# A nanobody against a GIY-YIG nuclease family protein

A tyrosine on a loop was the landmark of this site on the target, a GIY-YIG nuclease family protein from Bacteroidota. All structures and binding effects described here were computed, not measured.

Target sequence: MNFYVYIIYSTSRNIFYTGISTNPIKRLQYHNNAKDGFTSHGRPWQLLWSTYIGSRSDAEALEKKIKNLSQQRKIHFMKKYHDGIYDAELFNSLKS

Starting nanobody: QVQLQESGGGLVQAGGSLRLSCTASGRTSSTLAMGWFRQAPGKDREFVAAILLRIVITDNAGSVKGRFTISRDNAKNTVYLQMNSLKPEDTAVYYCAAGRRSTVYRVSEYDYWGQGTQVTVSS

Predicted starting complex, target first:
């Protein structure tokens, strides 16, 4: 399986969401069409950071680590692993 | 300030193949996605395929799944649509689009458009 870990950002609520998917493009659309659940309240979402992992279990392990970070620590994480930054203009607007 | 130029359209028999190209020029550094849309006479422009440029992830409309493949040239600002097993219902003007967002399925999500290239599939 070809799993990615991704971080999406809510421009309306200024919050992050972390997930895994074999196709982040489809998963982002799912979040932006969601009518209930956590991500429905943060539409619209944009892809901020993503990395290819491979196995589901390794992707889940990284997802758990990222979810446990505060929002400031998520920004620190993305600075450290800057090759995963997808939307550099959006990211630069967020870091302090 | 992004200009898009499509090429590769034409007339082809059913079952045949074509490869469309789209070259982006201008201020391309903020472009995050590119896509192909098509418009048959009397119909709305519809999604065909898209690519997230920096992670090279793609998706296709269900009607072309398994037949069309979007790809990019890493050395150029060029995106391709490989169209195989063409059918008469694929006849349309094909448009390349580029966007500054990571959302890819709607016409409104793209900021820049090419002039289109005609694809005609004869039976």
């Amino acid at each position: 399986m070809n799993f990615y870990v991704y971080i999406i950002y809510s421009t309306s609520r200024n919050i992050f969401y972390t997930g895994i998917s074999t196709n982040p493009i489809k998963r982002l659309q799912y979040h932006n069409n969601a009518k209930d659940g956590f991500t429905s309240h943060g539409r619209p979402w944009q892809l901020l950071w993503s990395t290819y992992i491979g196995s589901r279990s390794d992707a889940e392990a990284l997802e758990k680590k990222i979810k446990n970070l505060s929002q400031q620590r998520k920004i620190h994480f993305m600075k450290k692993y800057h090759d995963g930054i997808y939307d550099a203009e959006l990211f630069n607007s967020l870091k302090s | 300030q992004v200009q898009l130029q499509e090429s590769g359209g034409g007339l082809v028999q059913a079952g045949g193949s074509l490869r469309l190209s789209c070259t982006a020029s201008g201020r391309t550094s903020s472009t995050l996605a590119m896509g192909w849309f098509r418009q048959a006479p009397g119909k709305d422009r519809e999604f065909v395929a898209a690519i997230l440029l920096r992670i090279v992830i793609t998706d296709n409309a269900g009607s072309v799944k398994g037949r069309f493949t979007i790809s990019r040239d890493n050395a150029k600002n060029t995106v391709y649509l490989q169209m195989n097993s063409l059918k008469p219902e694929d006849t349309a003007v094909y448009y390349c689009a580029a966007g500054r967002r990571s959302t890819v399925y709607r016409v409104s999500e793209y900021d820049y458009w090419g002039q289109g290239t005609q694809v005609t599939v004869s039976s």

Residues are numbered sequentially along each chain, not by an antibody scheme. In the starting model, the binder's CDR1 and CDR2 loops met that tyrosine, Y86. CDR2 also covered target N23 to K26, while CDR3 reached the strand bearing Q46 and L47. Each candidate was made from the best design so far, called the parent.

## Around the target's Y86 and the nearby strand

The first candidate combined the binder replacements T31→R, R54→N and S102→T. T31 had no lasting contact, R54 lay against target Y86 and hydrogen-bonded to its backbone, and S102 hydrogen-bonded to target Q46 and the L47 backbone. Computed binding went down sharply. No reliable pose emerged, and no single replacement could be blamed.

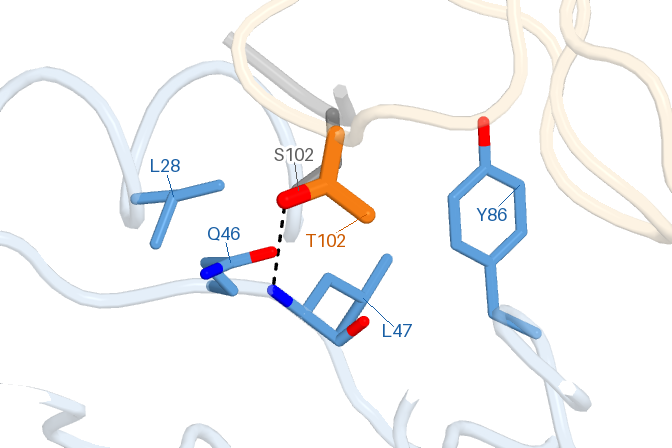
Binder S102→T near target Q46 and L47, with the old side chain gray, the new one orange and target residues blue. Each close-up shows one of several predicted models, with close polar atoms joined by dashes; the text counts only contacts that most of the models share.

L32→F changed a CDR1 leucine that rested on target Y86 and D87 and made a backbone hydrogen bond to Y86. The modelled interface deteriorated severely. The binder could not be placed with confidence, perhaps because a rigid ring was too bulky for the leucine's space.

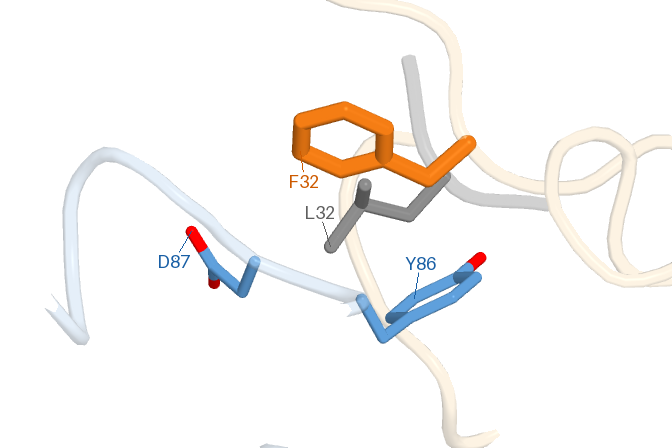
Binder L32→F beside target Y86 and D87.

Next, R54→N and S102→T, at the contacts with target Y86 and the strand, were joined by V104→P, at a valine touching target I25. The set was predicted to diminish binding greatly, and it gave no dependable pose. Proline may have distorted CDR3, but the other replacements had already appeared in a poor candidate without it.

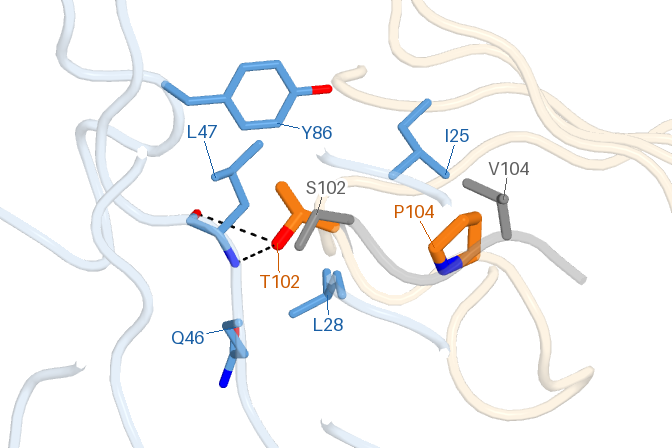
Binder S102→T and V104→P near target I25, Q46 and L47.

R54→Y, on its own, put an aromatic ring in place of the arginine bonded to the backbone of target Y86. Computed binding fell steeply. There were no trustworthy contacts to inspect, though a stiff, neutral ring is plausibly a poor substitute for a flexible, positively charged chain.

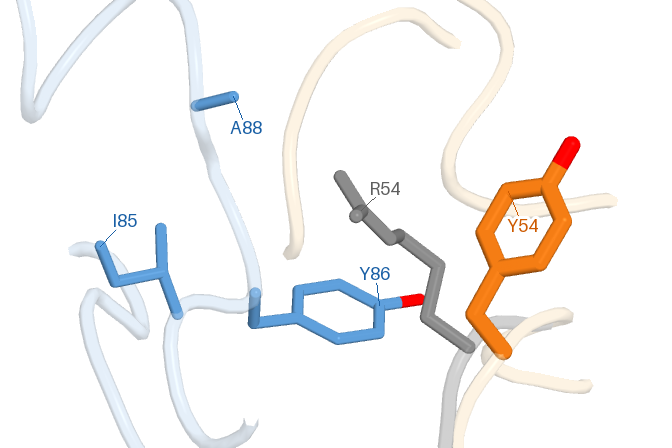
Binder R54→Y beside target I85, Y86 and A88.

R54→W brought a larger ring to the same contact with target Y86. The modelled interface deteriorated badly, leaving the pose uncertain. A neighboring tyrosine was apparently not enough to make this position suit an aromatic residue.

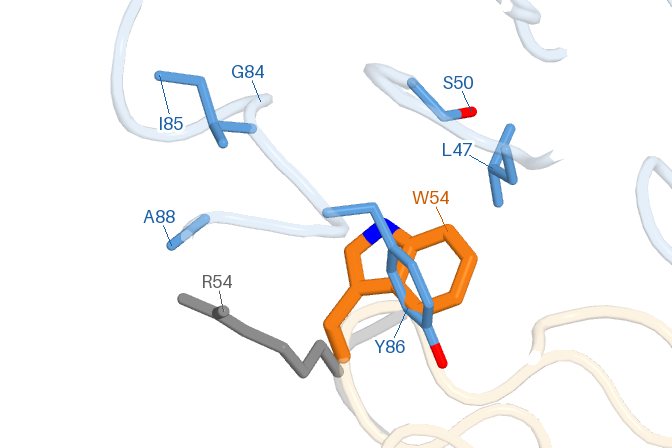
Binder R54→W, laid onto the parent's pose, near target I85, Y86 and A88.

A33→P replaced a CDR1 alanine that only grazed target Y86. Computed binding went far down, with no convincing pose. Proline restricts the backbone and lacks an amide hydrogen, so it may have disturbed the support for neighboring binder L32.

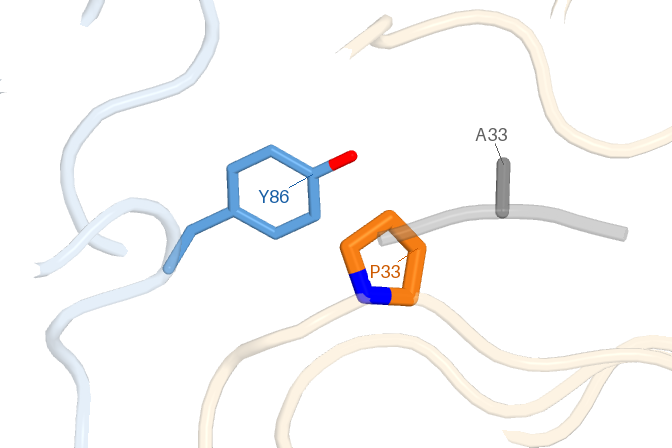
Binder A33→P near target Y86.

## CDR2 at the start of the target helix

I57→R introduced a charge where isoleucine had nestled against target Y4, N23, P24 and I25. It was predicted to diminish binding severely. The complex was too uncertain to read, but a long cation probably suited this largely nonpolar patch poorly.

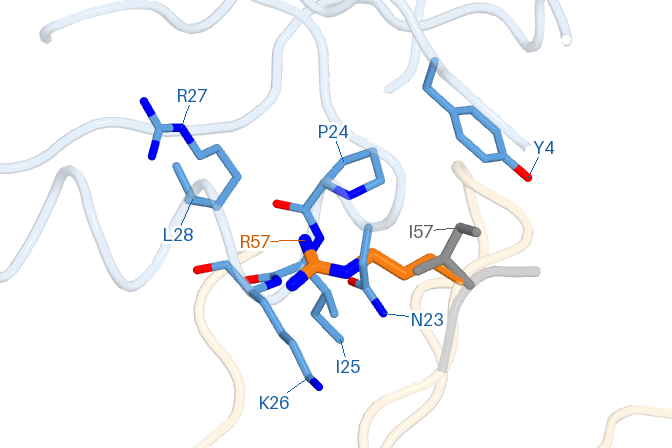
Binder I57→R, laid onto the parent's pose, near target Y4, N23, P24 and I25.

Another candidate carried R54→T, T58→K and D59→E. In the parent, R54 held target Y86, the T58 backbone bonded to target N23, and D59 touched target I25 and formed a salt bridge with K26. The modelled interface deteriorated greatly. Glutamate kept the negative charge, but without a credible pose the fate of the salt bridge was unknown, as was each replacement's share of the loss.

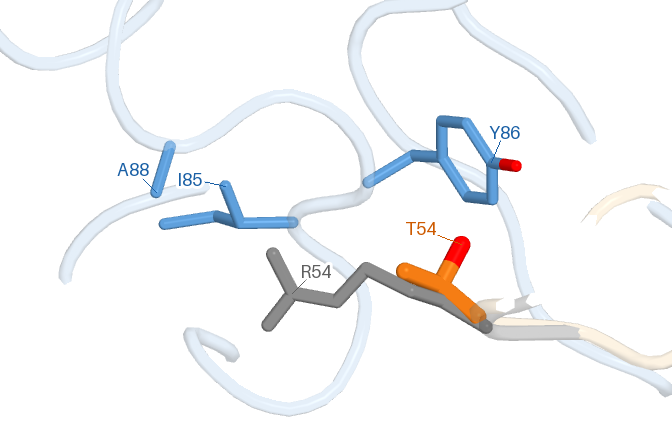
Binder R54→T, laid onto the parent's pose, beside target I85, Y86 and A88.

I57→V trimmed one carbon from the side chain lying on target Y4, N23, P24 and I25. Computed binding went up, and this candidate became the parent. Valine touched the same residues, so the contacts did not explain the gain. A smaller branched side chain may simply have fitted more comfortably.

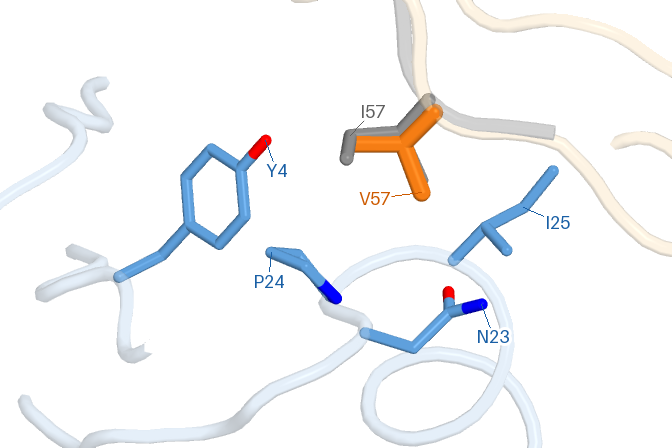
Binder I57→V against target Y4, N23, P24 and I25.

## CDR3 along the target strand

R101→A, S102→G and T103→S shortened consecutive side chains. In this parent, R101 leaned on target Q46 and formed a salt bridge with D87, S102 bonded to Q46 and L47, and T103 brushed target L28 and nearby residues. Computed binding dropped a long way. A101 and S103 made no lasting contact, and G102 merely skimmed target L28 and N32. Elsewhere, binder L53 lost its backbone bond to target Y86, and V57 lost contact with target N23. Stripping these CDR3 side chains seemed to loosen the wider interface.

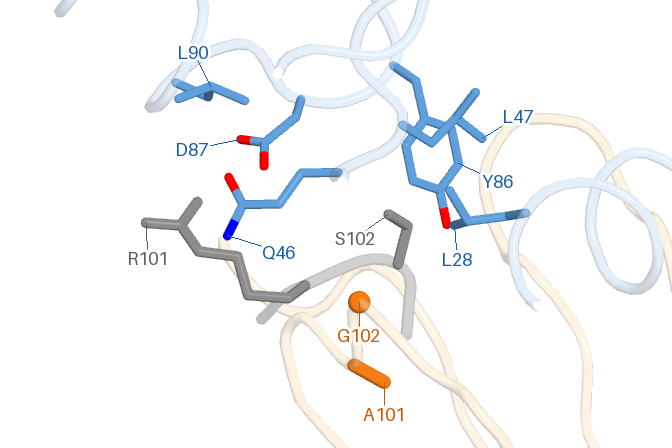
Binder S102→G and R101→A near target Q46, L47 and D87.

## CDR2 between the target's Y4 and Y86

V57→M placed a longer, unbranched side chain where valine met target Y4, N23, P24 and I25. The modelled interface deteriorated markedly. Methionine kept all those partners, so contacts alone gave no explanation. Together with the other residues tried here, it suggested that compact shape mattered as well as nonpolar character.

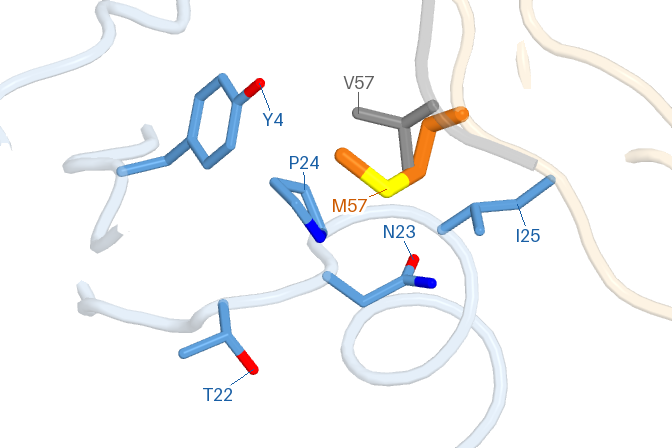
Binder V57→M against target Y4, N23, P24 and I25.

I55→L, V56→P and T58→S came together. I55 had touched target P24 and Y86, V56 had no regular partner, and T58 had bonded through its backbone to target N23. The combination was predicted to boost binding and became the parent. L55 now spanned target Y4 and Y86, P56 lightly touched Y4, and S58 kept the backbone bond, although V57 no longer rested on N23. Leucine may have fitted better between the tyrosines while proline steadied the loop, but no replacement was tested alone.

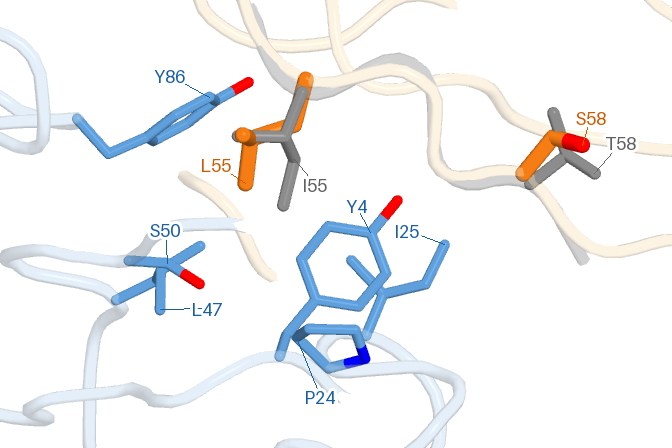
Binder I55→L and T58→S near target Y4, P24 and Y86.

R54→K exchanged the arginine that lay on target Y86 and bonded to its backbone for another long cation. Computed binding was essentially unchanged, and the parent was kept. Lysine preserved the packing without the hydrogen bond, suggesting that a flexible, positive side chain mattered more than that bond.

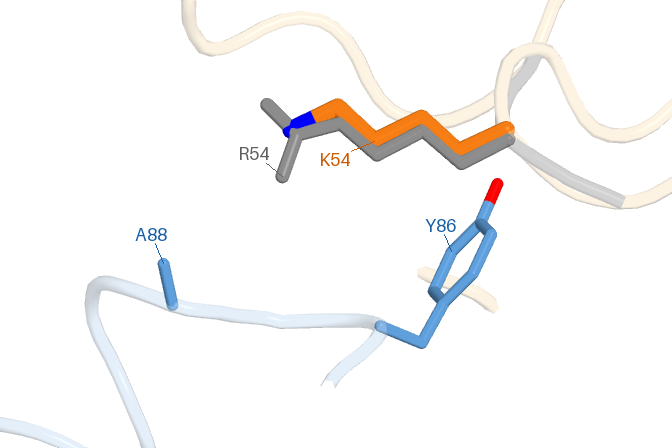
Binder R54→K beside target Y86 and A88.

## The margins of the interface

A33→P was tried in this parent, where the alanine had no persistent target contact. The modelled interface deteriorated drastically and no secure pose remained, again consistent with an effect on the binder's own backbone.

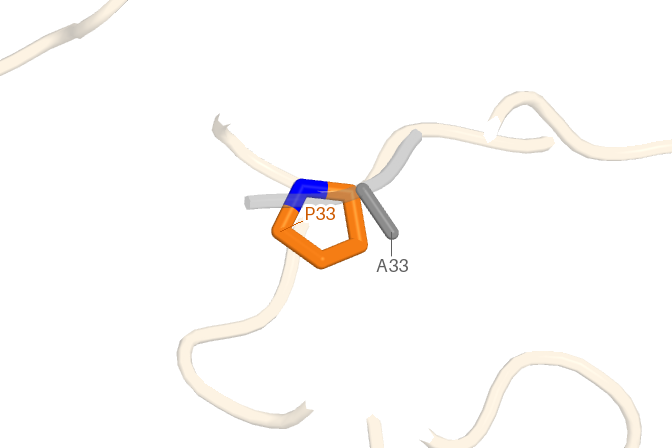
Binder A33→P, laid onto the parent's pose, with no target residue close enough to draw.

A33→P was then combined with R54→K and E109→D. Of the old residues, only R54 consistently touched the target, at Y86. Computed binding plunged, and the binder's placement was unreliable. Proline was the likeliest cause, since it had done similar harm alone and lysine had not.

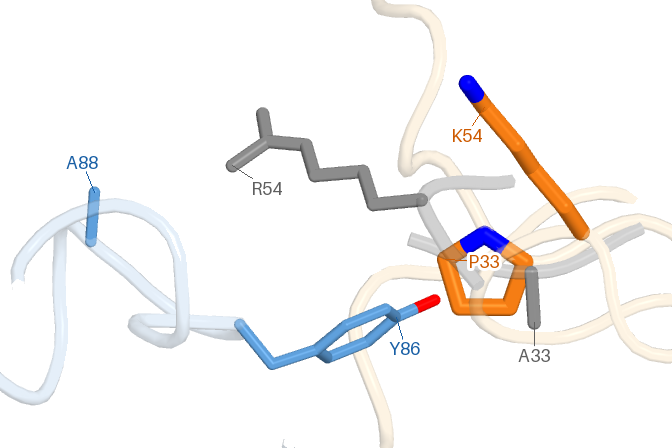
Binder R54→K and A33→P, laid onto the parent's pose, with target Y86 and A88.

A related candidate joined A33→P and E109→D, both at positions without stable contacts, to R106→T, at an arginine that just reached target N33. It was predicted to diminish binding greatly and yielded no clear pose. The proline could account for this, leaving the effects of the CDR3 replacements unresolved.

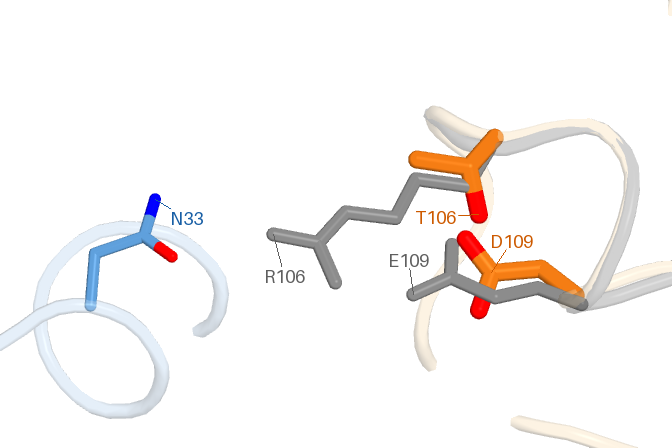
Binder R106→T and E109→D, laid onto the parent's pose, with target N33.

## The whole interface

The best design carried I55→L, V56→P, I57→V and T58→S. Its computed binding was far above that of the start, and its interface was modelled with confidence.

Final nanobody: QVQLQESGGGLVQAGGSLRLSCTASGRTSSTLAMGWFRQAPGKDREFVAAILLRLPVSDNAGSVKGRFTISRDNAKNTVYLQMNSLKPEDTAVYYCAAGRRSTVYRVSEYDYWGQGTQVTVSS

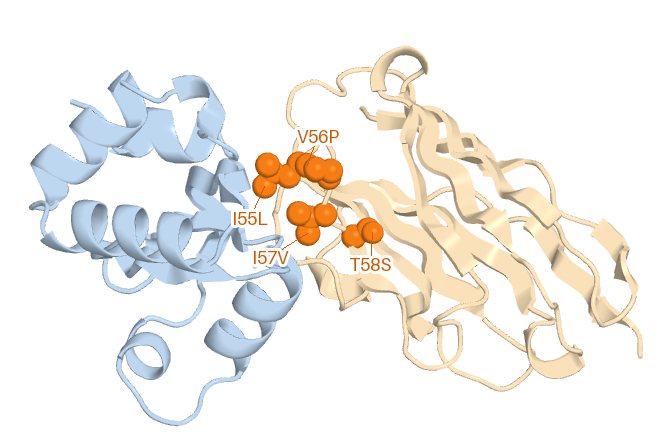
The final complex, with the target pale blue, the binder pale orange and side chains that differ from the start as orange spheres.

The predictions favored a binder that surrounded target Y86 with leucines at 32, 52 and 55, a backbone bond from 53, and arginine or lysine at 54. On the target's Y4, P24 and I25 patch, they preferred compact valine at binder 57, with L55, P56 and S58 favored as a group. The best model also retained binder D59 opposite target K26, and a CDR3 in which S102 hydrogen-bonded to the target strand, flanked by R101 and T103.

The predictions argued against aromatic rings at 32 or 54, long side chains at 57, proline at 33, and shortening 101 to 103 together. Overall, they favored modest adjustments of shape in CDR2 that left the contacts with the target's tyrosine loop and strand intact.